Biochemist: The target is a heterokaryon incompatibility domain-containing protein from Sclerotiniaceae: MENLEPHTHTRLQSPRSIRILKLLPSIKQNAPIQCRLAELDIDHYASHVYETPGPYEALSYVWGSRSGSIPIDCDGKSLLVTENCHSALVRLRRRLWRRALWIDSICIDQEKSKPSEEERVVQIQLMGEFGWDNAQSRRGEF

The first parent sequence, a 75-residue minibinder, is: QKDPDPDPNWVLLRFMRDGDKALIIVSPNYRVKSVDQEKNSFTLENGRTIVLPFPPPPGYELVLEGDVIIFRKIQ

Where is the site?

Structural biologist: It spans the target's strand from Glu57 to Tyr61 and nearby helices and loops. All the structures and binding outcomes we discuss are computed, not measured.

Biochemist: How does a candidate with the binder swaps Arg17→Val and Phe54→Gln fare?

Structural biologist: It underperforms badly in silico. In the parent sequence, first-strand Arg17 rests against target Trp132, and loop residue Phe54 against target Trp102, Met127 and Gly128. Both swaps may remove packing surface, but the candidate has no reliable placement.

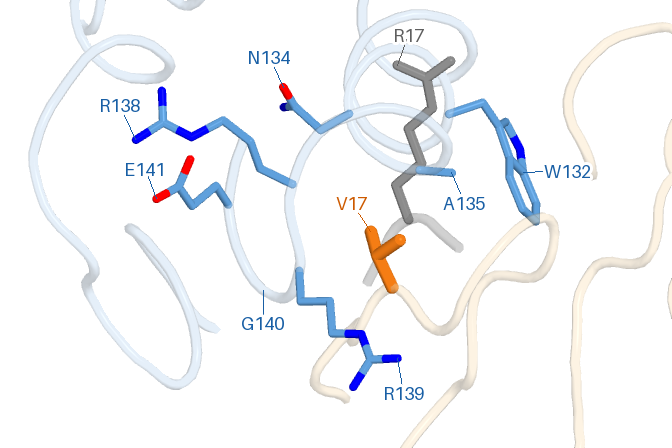
Arg17→Val, old side chain gray and new orange, with target residues including Trp132 in blue. In every panel, a dashed line is a polar contact in that particular model; the text follows the consensus of the predictions, so the two can differ.

Biochemist: What about Gln1→Pro, Leu12→Lys and Arg17→Tyr?

Structural biologist: That is far inferior by the score. Binder Gln1 has no steady partner, while Leu12 lies against target Glu57, Leu59 and Leu92. Charge may suit those leucines poorly, though the new arrangement is uncertain.

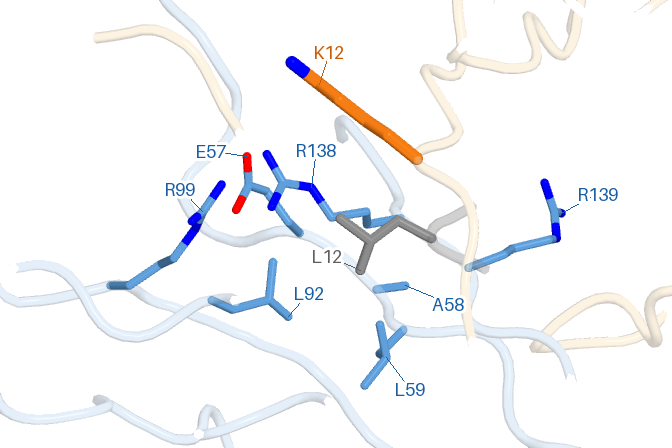
Leu12→Lys with target Glu57, Leu59 and Leu92.

Biochemist: And Trp10→Phe with Met16→Gly?

Structural biologist: The pair is predicted to be tolerated, without gain, so the parent sequence stays. Phenylalanine keeps tryptophan's contacts with target Leu59, Tyr61, Ala88, Arg91 and Leu92, suggesting a smaller ring suffices. Binder position 16 only grazes the target either way.

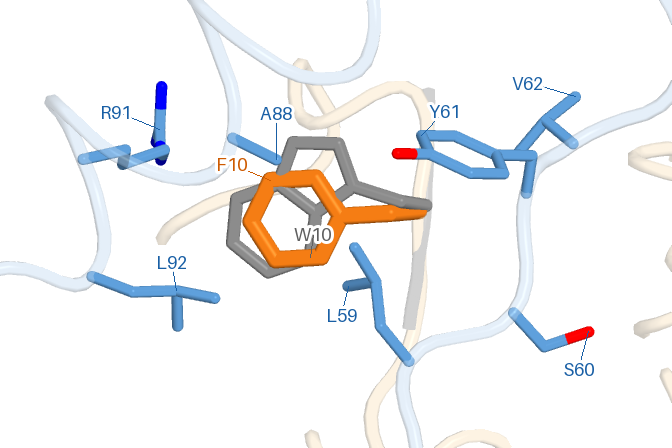
Trp10→Phe with target Leu59, Tyr61 and Leu92.

Biochemist: What do Gln1→Ile and Leu12→Phe do?

Structural biologist: They underperform in silico. A ring may crowd the space leucine fills beside target Leu59 and Leu92, but no dependable structure confirms that.

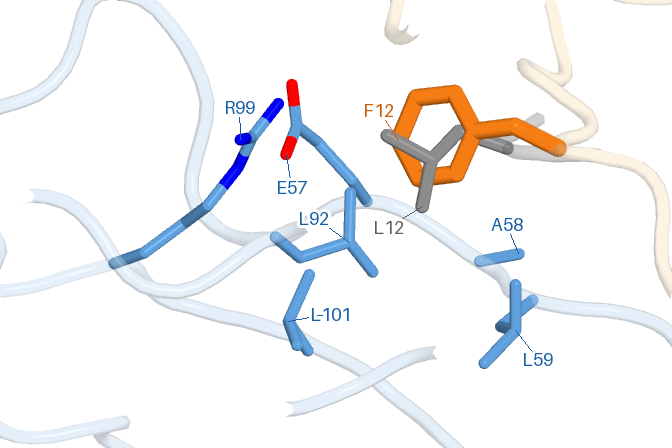
Leu12→Phe with target Leu59 and Leu92.

Biochemist: Suppose we take Leu13→Glu and Arg48→Leu?

Structural biologist: They are predicted to be very damaging. Binder Leu13 pairs its backbone with target Ala58 and touches target Ser60, while Arg48, on the binder's fifth strand, meets target Val62. The candidate's placement is unclear; burying a carboxylate beside paired strands could be costly.

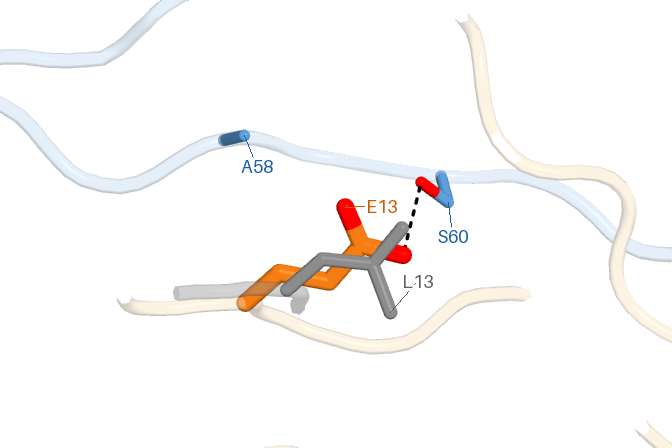
Leu13→Glu with target Ala58 and Ser60.

Biochemist: How about Asn9→Leu with Trp10→Ile?

Structural biologist: It is about level by the score and isn't kept. Binder position 9 shifts its backbone hydrogen bond from target Val62 to Trp63 and now touches target Tyr61. Isoleucine retains only target Ala88, Arg91 and Leu92. New bonds from binder Val11 and Arg48 to target Tyr61 may compensate.

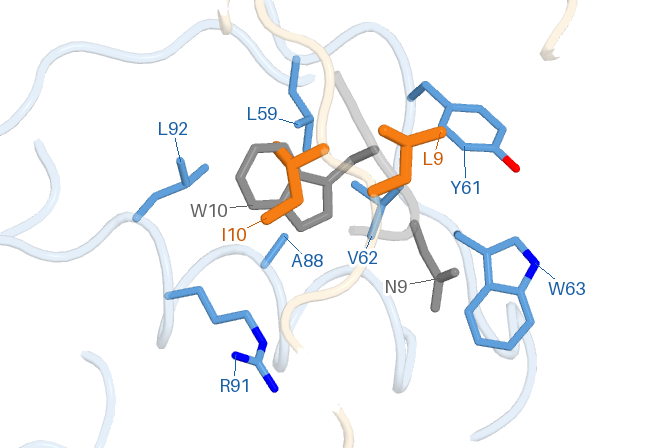
Trp10→Ile and Asn9→Leu with target Tyr61, Trp63 and Leu92.

Biochemist: And Leu13→Ala plus Arg14→Lys?

Structural biologist: That candidate greatly underperforms in silico. Alanine offers target Ser60 less surface, and lysine may not reproduce arginine's fit against target Pro53 and Glu57. Without a trustworthy complex, both remain guesses.

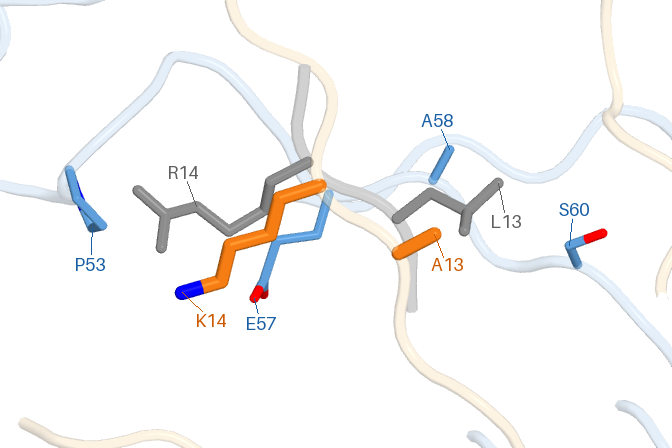
Arg14→Lys and Leu13→Ala, overlaid on the parent's pose, with target Pro53, Glu57 and Ser60.

Biochemist: What follows from Trp10→Asp, Val11→Ser and Asp18→Phe?

Structural biologist: The result is much inferior by the score. Binder Val11 normally pairs with target Ser60, and Asp18 has no stable contact. No clear pose emerges, but aspartate plausibly mismatches tryptophan's largely hydrophobic patch, and serine favors strands less than valine.

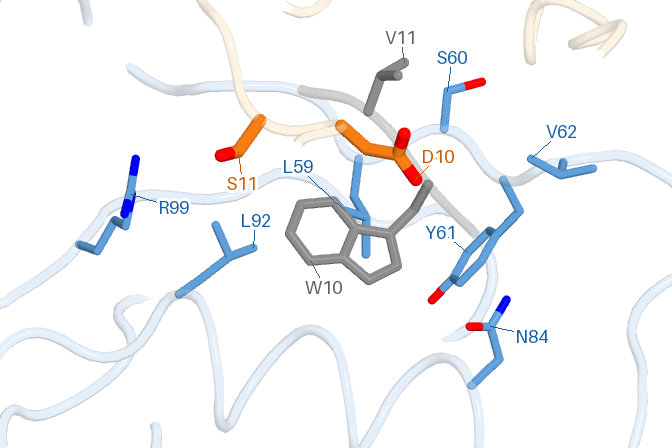
Trp10→Asp and Val11→Ser, overlaid on the parent's pose, with target Leu59, Ser60 and Tyr61.

Biochemist: What of Pro4→Trp, Phe54→Asp and Pro57→Tyr?

Structural biologist: These loop swaps are predicted to be highly damaging. Originally, binder Pro4 just brushes target Arg91, while Phe54 and Pro57 both cover target Gly128. Aspartate may spoil that nonpolar cover, though the new geometry is unresolved.

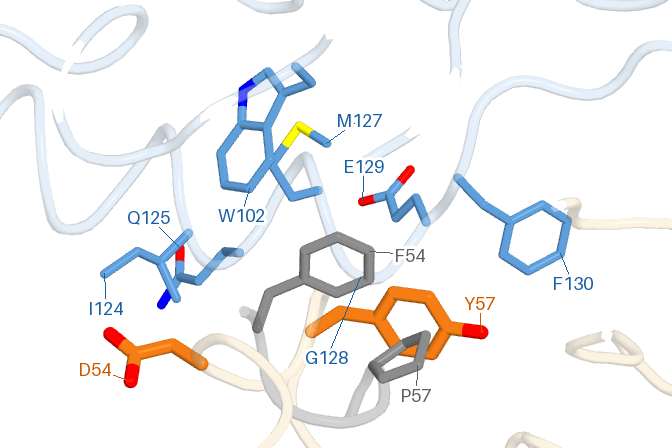
Phe54→Asp and Pro57→Tyr, overlaid on the parent's pose, with target Trp102, Met127 and Gly128.

Biochemist: And Leu12→Phe, Arg17→Val and Asp18→Ile together?

Structural biologist: In silico, they underperform severely. Crowding near target Leu59 and shorter reach toward target Trp132 could both contribute, but the binder can't be placed reliably.

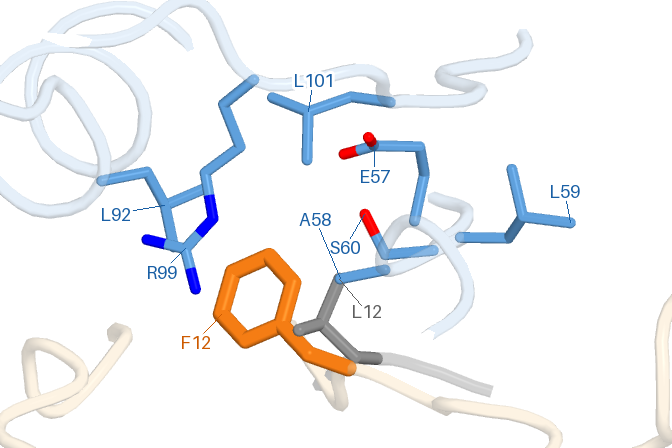
Leu12→Phe with target Glu57, Leu59 and Leu92.

Biochemist: How do Pro4→Met, Trp10→Tyr and Asp18→Leu compare?

Structural biologist: They are predicted to be tolerated, leaving the parent sequence in place. Tyrosine loses target Arg91 but keeps tryptophan's other partners, as another aromatic might. Neither methionine nor leucine makes a lasting contact.

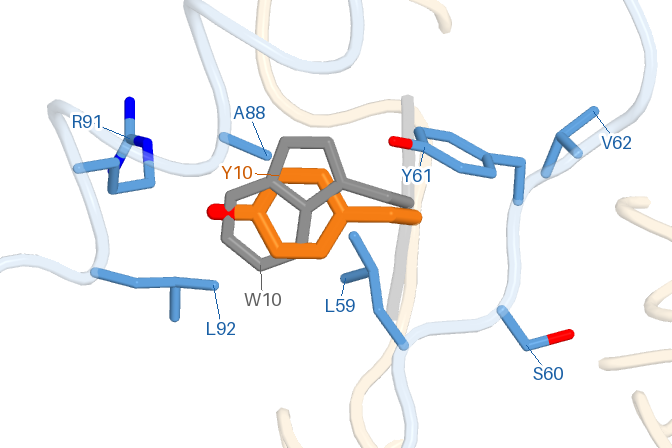
Trp10→Tyr with target Leu59, Tyr61 and Arg91.

Biochemist: What about Leu13→Phe, Arg17→Tyr and Pro57→Ala?

Structural biologist: That is inferior by the score. Phenylalanine keeps the backbone bond to target Ala58. Tyrosine retains target Trp132, reaches Asn134 and Ala135, and hydrogen-bonds to the target's Gly131 backbone. Alanine trades target Gly128 for Trp132. These contacts don't explain the decline.

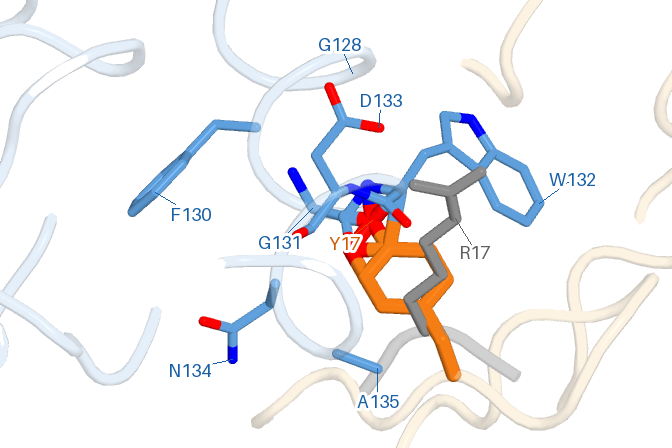
Arg17→Tyr with target Gly131, Trp132, Asn134 and Ala135.

Biochemist: And Asn9→Ala with Arg14→Asp?

Structural biologist: The combination is predicted to be damaging. Aspartate may repel target Glu57, where arginine lies. Whether binder position 9 still bonds to target Val62 is unknown, since the pose is uncertain.

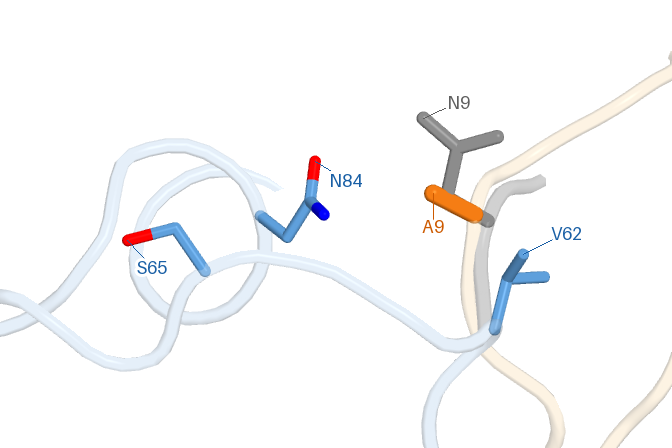
Asn9→Ala with target Val62, Ser65 and Asn84.

Biochemist: What happens with Gln1→Met, Val11→Thr and Arg17→Phe?

Structural biologist: They strongly underperform in silico. Threonine adds polarity opposite target Ser60, and phenylalanine removes charge beside target Trp132. With no credible placement, the cause stays open.

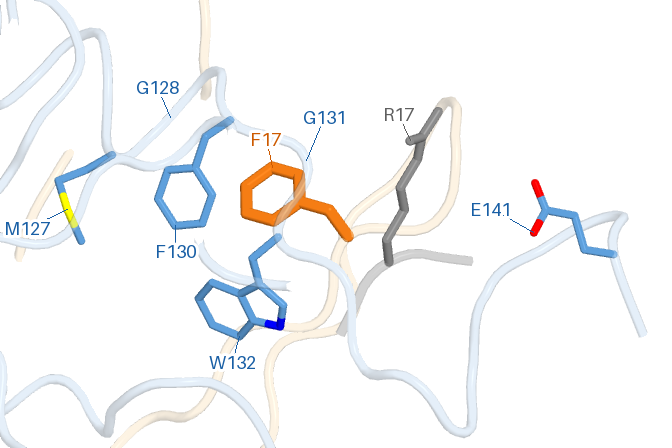
Arg17→Phe with target Phe130, Gly131 and Trp132.

Biochemist: And Pro4→Ser plus Val11→Glu?

Structural biologist: By the score, that is far inferior. Losing strand-favoring valine might loosen the pairing with target Ser60, although the new contacts can't be established.

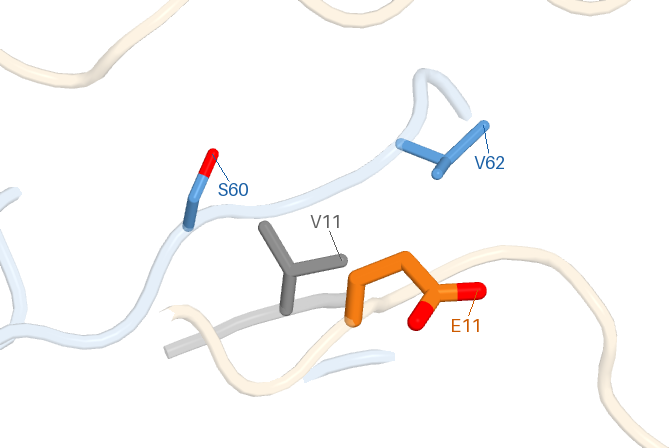
Val11→Glu with target Ser60 and Val62.

Biochemist: How about Leu12→Lys and Arg17→Lys?

Structural biologist: They are predicted to be severely damaging. Binder position 17 stays positive, so I suspect the new charge near target Leu59 and Leu92. That swap isn't isolated, however, and the pose is unreliable.

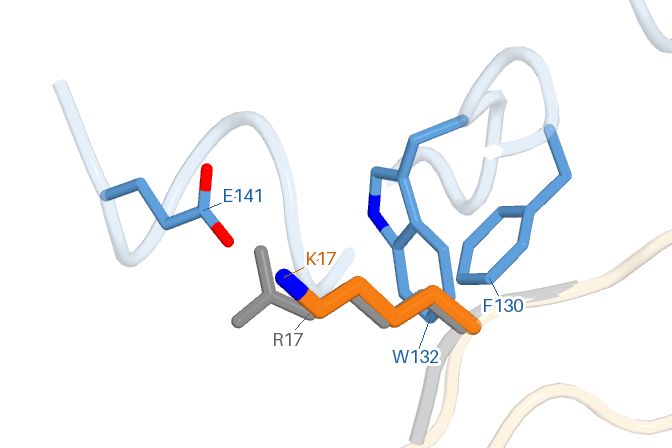
Arg17→Lys, overlaid on the parent's pose, with target Phe130 and Trp132.

Biochemist: What do Phe15→Gln and Val51→Ile do?

Structural biologist: They outperform the parent sequence in silico, and both carry forward. Phenylalanine leans on target Phe130; glutamine instead hydrogen-bonds to the target's Met127 backbone and touches Gly131, so an amide may suit this exposed backbone. Isoleucine preserves valine's backbone bond to target Ser60 and contact with Trp63. Binder Arg17 loses target Trp132, and binder Phe54 loses target Trp102.

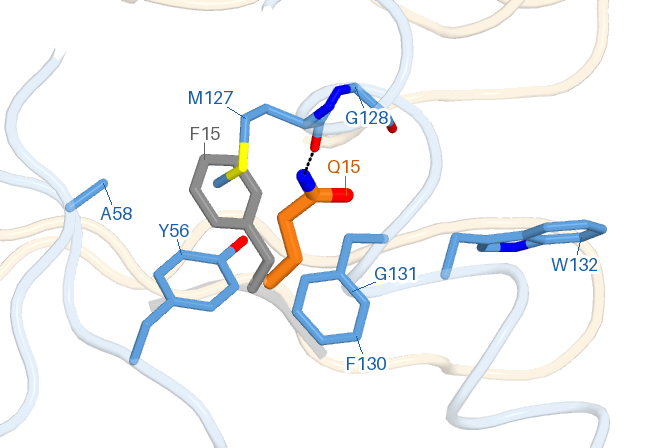
Phe15→Gln with target Met127, Phe130 and Gly131.

Biochemist: And Asn9→Asp, Met16→Arg and Ile50→Tyr?

Structural biologist: That candidate is far superior by the score and becomes the parent sequence. Binder position 9 keeps its backbone bond to target Val62, and position 16 still lacks a steady partner. Where isoleucine meets target Ser60, tyrosine lies against Tyr61 and Val62. Binder Ile51 gains backbone pairing with target Tyr61, and binder Pro58 reaches target Gln125, while binder Phe54 leaves target Gly128. The ring may seat the fifth strand better, but the swaps share the credit.

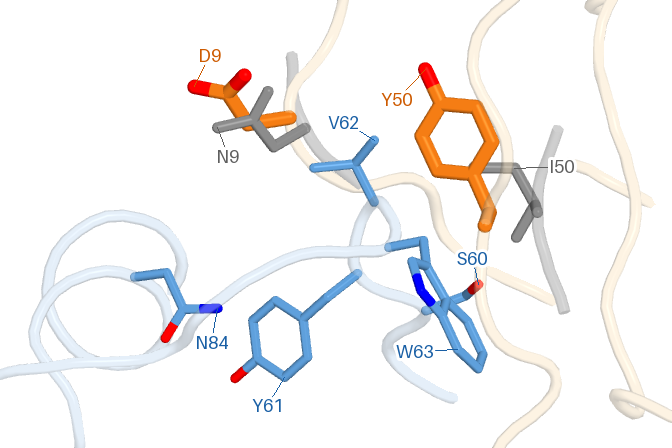
Ile50→Tyr and Asn9→Asp with target Ser60, Tyr61 and Val62.

Biochemist: Which design is best overall?

Structural biologist: That one, which far outperforms the start in silico and has a confidently predicted interface: QKDPDPDPDWVLLRQRRDGDKALIIVSPNYRVKSVDQEKNSFTLENGRTYILPFPPPPGYELVLEGDVIIFRKIQ

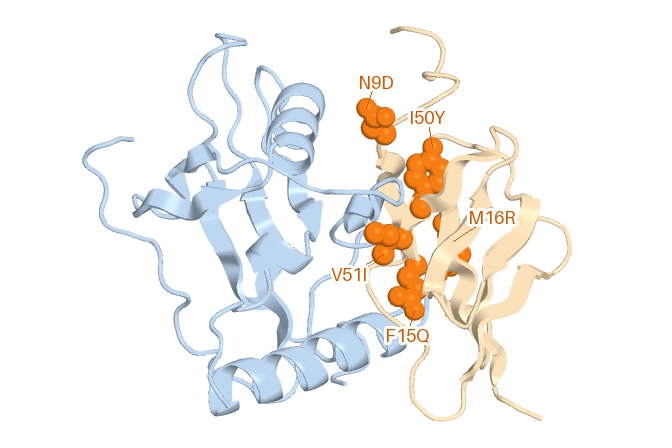
The final complex, target pale blue and binder pale orange, with side chains changed from the start as orange spheres.

Biochemist: So what does this target want?

Structural biologist: The predictions favor backbone pairing with target Ala58 through Trp63, using binder positions 9, 11, 13, 49 and 51. On the binder, they favor an aromatic or isoleucine at 10, retaining Val11, Leu12, Leu13 and Arg14, and a nonpolar loop around Phe54. They also favor hydrogen-bonding Gln15 alongside Ile51, and aromatic Tyr50 alongside Asp9 and Arg16. They disfavor charge at 10 through 13, aspartate at 14, polar residues at 54 and replacing Arg17, though each warning comes from combined swaps.